Engineer: The target is a glycoside hydrolase family 97 C-terminal domain-containing protein from Bacteroides thetaiotaomicron, with this sequence: MQTLFWYDKPSFYNNEPEITFFENLPTVFDDSTVLLGEPGKQVFMARRKKDDWFVGGITNNNGSNEIITLNFLEPDKTYLAIVYTDDENERTSTHVKCSSFLTDSSQQMKFKLKPSGGVAIHFVPVMRGERIKYKKYKGQWL

The starting design is a 65-residue minibinder: MKKYTIKELKRLLASVQKMLQDLEDAGSDKHLAKSAMRFIIPGLKDNIRETKRRIRRNGGNPENN

The two are predicted to dock like this:
Amino acid sequence: MQTLFWYDKPSFYNNEPEITFFENLPTVFDDSTVLLGEPGKQVFMARRKKDDWFVGGITNNNGSNEIITLNFLEPDKTYLAIVYTDDENERTSTHVKCSSFLTDSSQQMKFKLKPSGGVAIHFVPVMRGERIKYKKYKGQWL
Amino acid sequence: MKKYTIKELKRLLASVQKMLQDLEDAGSDKHLAKSAMRFIIPGLKDNIRETKRRIRRNGGNPENN
């Protein structure tokens, strides 16, 4: 019988920021929608659980610059976007950078995907009083 | 909620099925991409199932064009 210790310990000792995204994913989602998809080039998908949205994206071995429209987010809500991108300068063995920004359904997020690279994003609704903790997304390429 | 015709739903279904096939054939050595793929593939399968259900509920047959 496999022990819970085996499953927990690799996750417990890792500093890779993207582990937080993937270990905290719901097992069942309320909605799954394709944001972008060109056969042979890229796929971005958004999936919702309750008030949270999760996005995953990938590109082919050429890489690509992609822009996603955030119109799947509920209008008139502010979200914290917790964004995971490939960054060769990150010291962890997986080279993934984590950054965070306030955003809303009216914005477009821009990504420079590395060859064979990916993106993960967790969108969490934020209350008005919590907005002062975070900077707004300003349309920069991530 | 958006309303789609049966023809539009079938076009969507074919597109998503092709994306799923492409991902099942693809690979990457980057951890984020591999992990994102493990997130995307079940989502595409869910989307395919729901699209077929919508076709059936509107009187179409998702197994033919």

Where does it sit?

Analyst: Two binder helices lie across target strands carrying V43, M45, R47 and F54 through I58, bordered by the target's F22 and loops around P39 and S116. All structures and binding effects here are computed estimates, with no experiment behind them.

Engineer: What does N47Q do, in the binder's second helix?

Analyst: Predicted affinity is about the same, so the starting design remains the incumbent. Both amides hydrogen-bond to the backbone of target S32, and the extra methylene seems to add nothing.

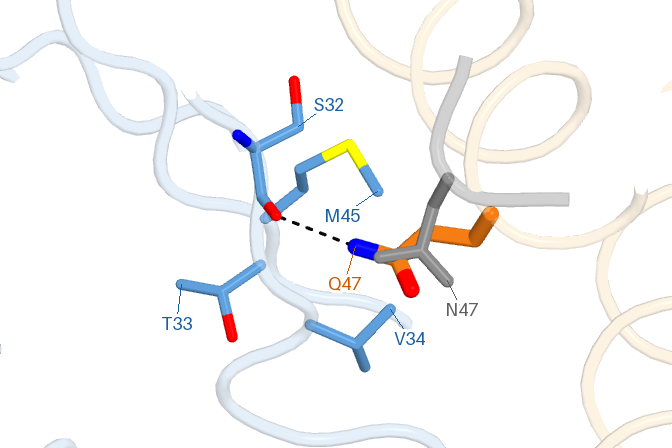
N47Q beside target S32, T33, V34 and M45, with the old side chain gray, the new one orange and target residues blue. The close-ups each come from a single predicted structure, whose polar contacts are dashed; some don't hold up in repeat predictions, and the text doesn't count them.

Engineer: How about K18Q in the first helix with L32K in the second?

Analyst: Predicted binding is weaker, and the incumbent stays. Binder position 18 touches target P39 either way. The leucine lies among target F22, Y84, T85, D86, V96, G118 and V119, whereas the lysine meets only I58. The binder's S28 and K30 also lose their hydrogen bonds to the backbone of target S116 and P115. A charge may suit that pocket poorly, though neither mutation is isolated.

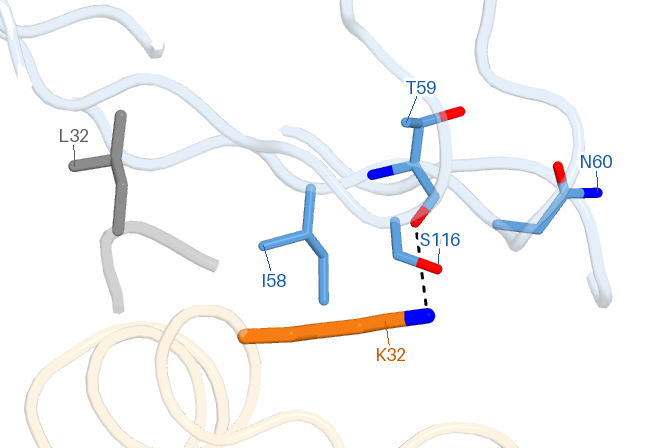
L32K near target I58, T59, N60 and S116, with the old binder laid onto the new pose.

Engineer: And F39I, in the second helix?

Analyst: It is predicted to be harmful and is dropped. The phenylalanine nestles against target L25, F29, R47 and F54 through G56. Isoleucine keeps most of these and adds F21, but loses F29 and the backbone hydrogen bond to R47. A shorter, branched side chain probably fills this hollow less well.

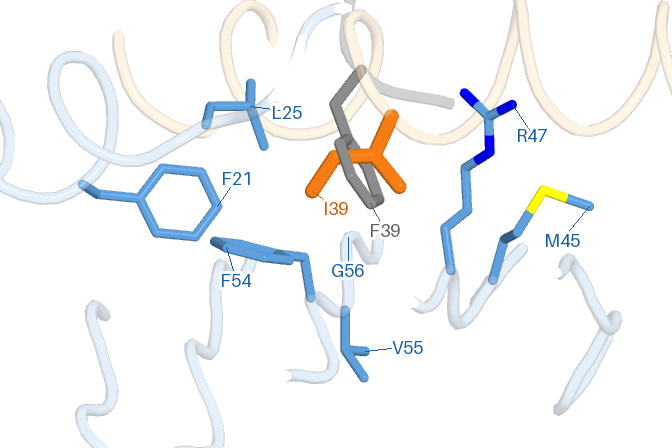
F39I among target F21, L25, M45, R47, F54, V55 and G56.

Engineer: What happens with L32H and S35G, both in that helix?

Analyst: The modelled interaction gets much weaker, so neither is kept. Histidine finds no lasting contact, glycine only grazes target F22 where serine rested against it, and the binder shifts, losing hydrogen bonds to target S116, P115 and E18. An emptied pocket and a more flexible helix could both contribute.

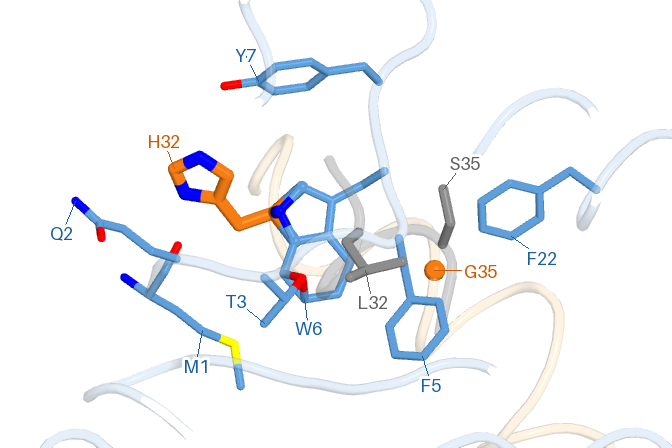
L32H and S35G near target F5, W6, Y7 and F22, with the old binder laid onto the new pose.

Engineer: Take K30R, in the loop between the helices, together with F39R.

Analyst: That pair is predicted to destabilize the complex greatly and is discarded. Binder R30 preserves the hydrogen bond to target P115, but R39 retains only target L25 and the backbone bond to R47. The pose moves, and binder I40 leaves target M45, G56 and G57. The likelier culprit is a positive charge in a greasy hollow beside the target's own arginine.

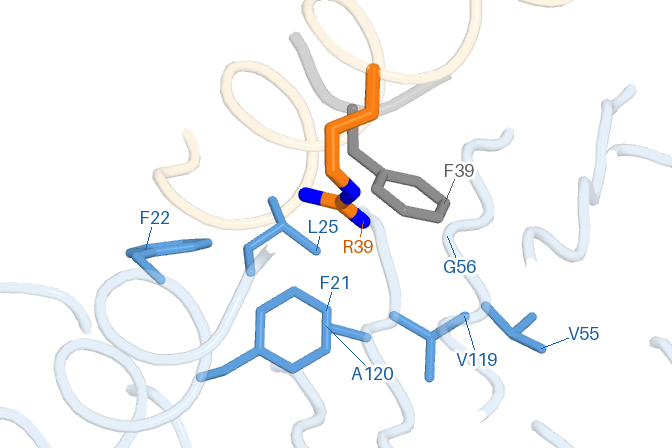
F39R with target F21, F22, L25, V55, G56, V119 and A120.

Engineer: What about L23I, in the first helix?

Analyst: It is predicted to be harmless, without displacing the incumbent. Isoleucine keeps the leucine's contact with target I58 and adds V43, while binder I40 loses target M45. It looks like an even trade.

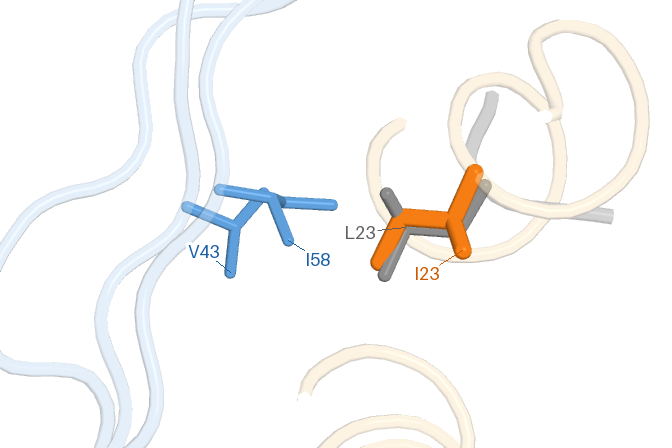
L23I next to target V43 and I58.

Engineer: And L23V combined with L32K?

Analyst: Predicted affinity is lower, so the incumbent holds. Valine still reaches target I58. Lysine again trades the leucine's pocket for I58, and the binder loop again loses its hydrogen bonds. The same pattern with two different partner mutations points toward L32K as the cause.

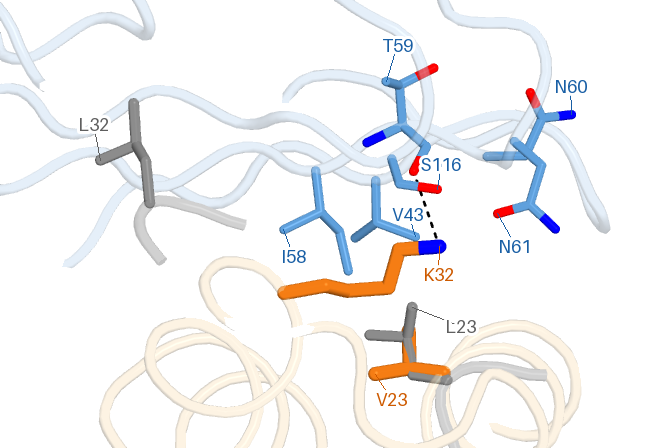
L32K and L23V near target V43, I58, T59, N60 and S116, with the old binder laid onto the new pose.

Engineer: How does L12I fare, in the first helix?

Analyst: Predicted binding is stronger, and this candidate becomes the incumbent. Neither side chain touches the target consistently, so the contacts don't explain the gain.

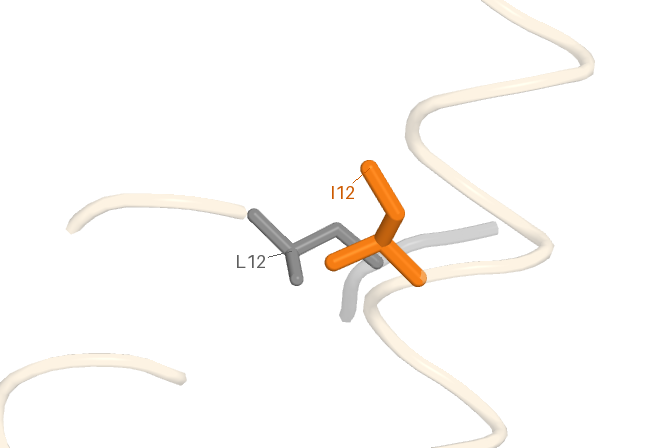
L12I, with no target residue close enough to be drawn.

Engineer: What do L23W and G43H do, one in each helix?

Analyst: They are predicted to be very harmful and are not kept. The binder no longer has a reliable modelled placement. In the incumbent, L23 lies against target V43 and I58, and the binder's G43 skims target S32, M45 and R47. Either large ring might crowd the interface, but that is a guess.

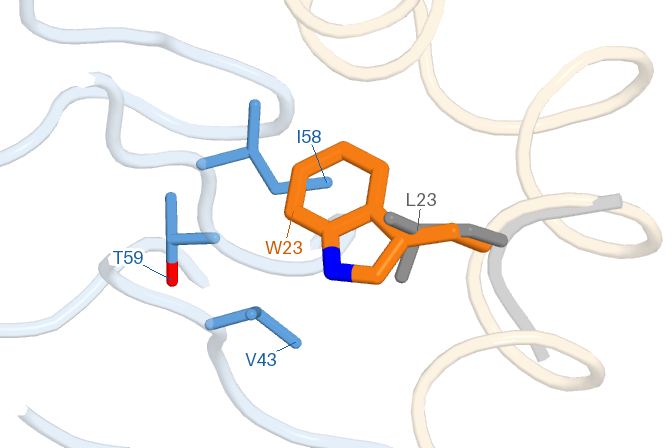
L23W near target V43, I58 and T59, with the variant laid onto the earlier design's pose.

Engineer: And M37A, in the second helix?

Analyst: Predicted binding hardly changes, and the incumbent stays. Methionine rests on target I58, which alanine merely brushes, while binder M19 picks up target P39. The long side chain appears dispensable in this pose.

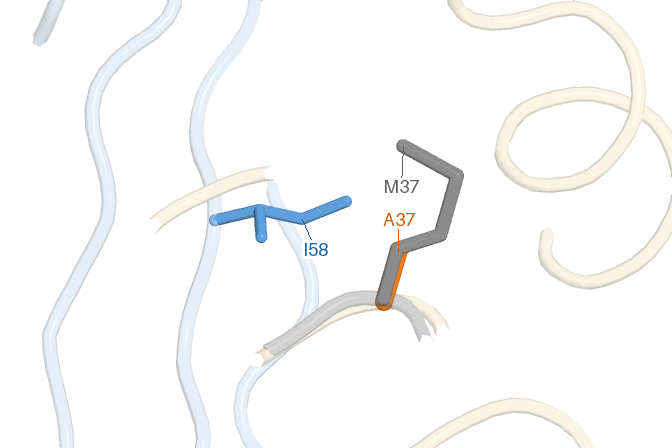
M37A beside target I58.

Engineer: What about its neighbor, with A36K?

Analyst: The modelled interaction gets far weaker, so alanine stays. It sits just within reach of target F22, G57, I58 and V119. Lysine leans on I58, the binder shifts, its loop loses both hydrogen bonds, and its L32 leaves target Y84. There is probably too little room here for a long, charged side chain.

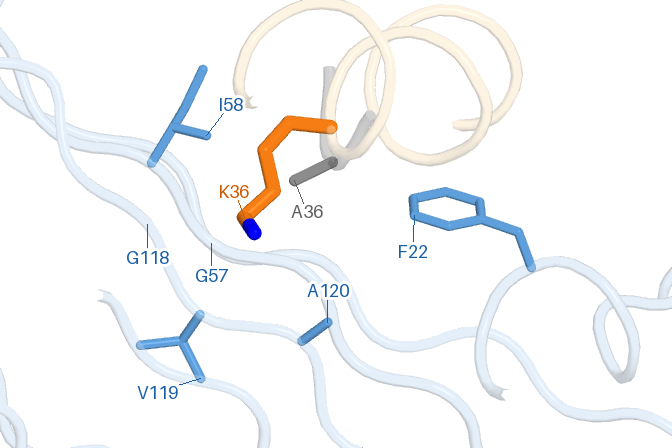
A36K among target F22, G57, I58, G118, V119 and A120.

Engineer: How do K18L and M37F work out together?

Analyst: They are predicted to destabilize the complex and are left behind. Binder position 18 still touches target P39, and position 37 still touches target I58, so the contacts offer no clear reason. A more hydrophobic surface is not automatically a better one.

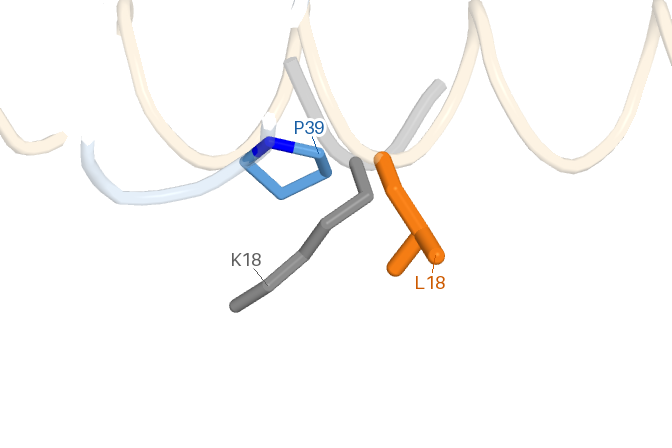
K18L against target P39.

Engineer: And L32Q with S35N?

Analyst: Predicted affinity is much higher, making this the incumbent, with L12I retained. Glutamine touches fewer residues than leucine, keeping target D86, V96 and G118, but it hydrogen-bonds to the backbone of Y84. Asparagine, like serine, lies against target F22.

The binder also repositions. Its Y4 now meets target V34 and hydrogen-bonds to the backbone of target G37, and its I12 reaches that glycine too. Binder K18 leaves target P39, and M19 leaves target V34 and G37. A neutral amide may satisfy the pocket's backbone in a way lysine and histidine do not, but the credit belongs to the pair.

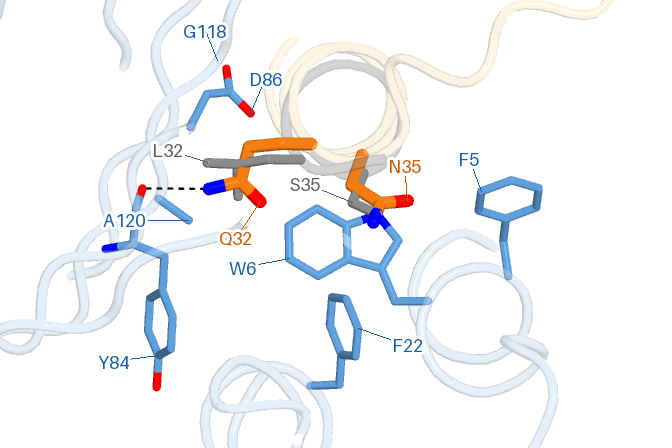
L32Q and S35N with target F5, W6, F22, Y84, D86, G118 and A120.

Engineer: What does K30R do alongside F39Y?

Analyst: Predicted binding is weaker, and the incumbent stands. Arginine loses the lysine's contact with target S116. Tyrosine keeps the phenylalanine's neighbors and hydrogen-bonds to the backbone of target F54, but the backbone bond to R47 is gone. Burying a hydroxyl may cost more than it returns, though K30R could share the blame.

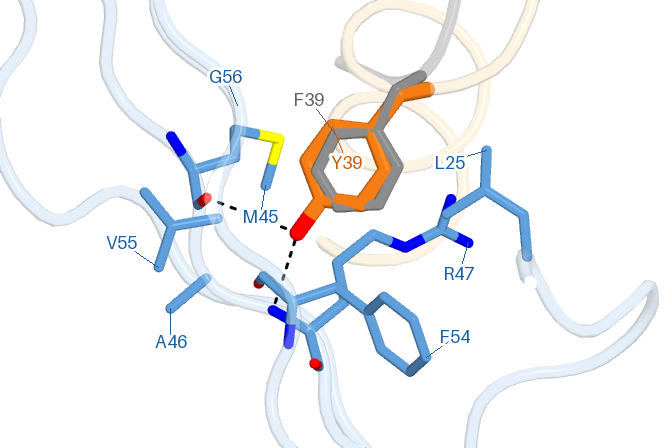
F39Y among target L25, M45, A46, R47, F54, V55 and G56.

Engineer: How about R38L, in the second helix?

Analyst: It is predicted to be harmful, so arginine stays. That arginine only grazes target W6, and leucine has no stable contact. Binder Q32 loses its hydrogen bond to target Y84, while the backbone of binder Q32 and A33 bonds to target D86. The effect may be indirect, through the seating of the helix.

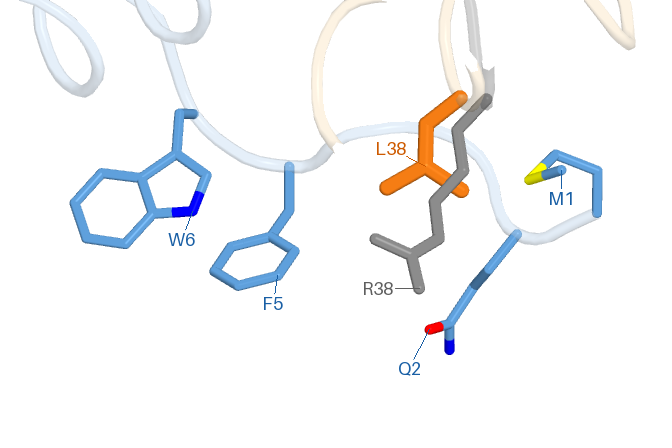
R38L near target M1, Q2, F5 and W6.

Engineer: And L9E, in the first helix?

Analyst: Predicted affinity is far lower, and the mutation is dropped. Glutamate presses against target V34, which leucine scarcely reaches. Elsewhere, binder F39 and N47 lose their hydrogen bonds to target R47 and S32. A charge beside a nonpolar residue, or looser packing between the binder's helices, could be responsible.

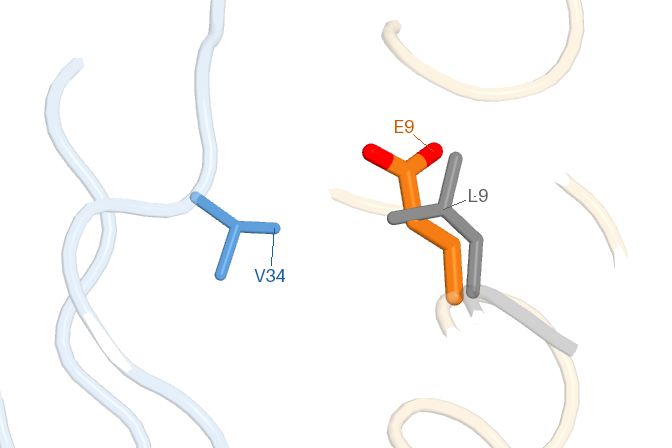
L9E beside target V34.

Engineer: What comes of I12R with M37G?

Analyst: The pair is predicted to destabilize the complex severely and is not adopted. In the incumbent, I12 covers target G37, P39 and V43, and M37 touches target I58. Neither replacement holds a contact. The pose shifts, pulling binder Y4 and S15 from their partners. Since alanine at binder position 37 is tolerated in the earlier pose, losing the isoleucine seems the likelier cause, although glycine may also loosen the helix.

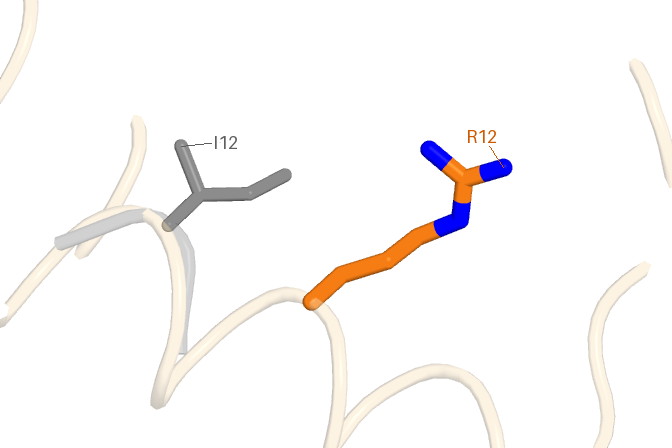
I12R, with the old binder laid onto the new pose and no target residue close enough to be drawn.

Engineer: Which design comes out best overall?

Analyst: The one carrying L12I, L32Q and S35N. Its predicted binding is far stronger than the starting design's, and its interface is modelled with confidence: MKKYTIKELKRILASVQKMLQDLEDAGSDKHQAKNAMRFIIPGLKDNIRETKRRIRRNGGNPENN

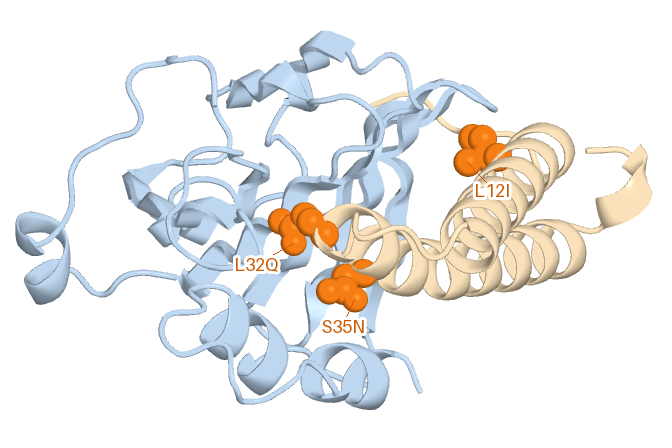
The whole final complex, with the target pale blue, the binder pale orange and the side chains that differ from the start as orange spheres.

Engineer: So what does this target want from a binder?

Analyst: The predictions favor a nonpolar center with neutral hydrogen-bonding groups at its edge. Binder F39 fills the hollow by target L25, F29 and F54, and no replacement candidate matches it. Binder I40 and L44 cover the strands at target I58 and M45, while I12 covers target G37, P39 and V43. Around them, the binder's Q32, paired with N35, bonds to the backbone of target Y84. Binder Y4, S15 and N47 also bond to target backbone, and D46 forms a salt bridge with target R47.

The predictions also favor keeping binder position 36 small, position 9 nonpolar and position 38 as arginine. Modest changes at 23, 37 and 47 are tolerated in the earlier pose. What to avoid, by these models, is a charge at binder position 9 or 36 and probably at 12, 32 or 39, as well as bulky rings at 23 and 43 together.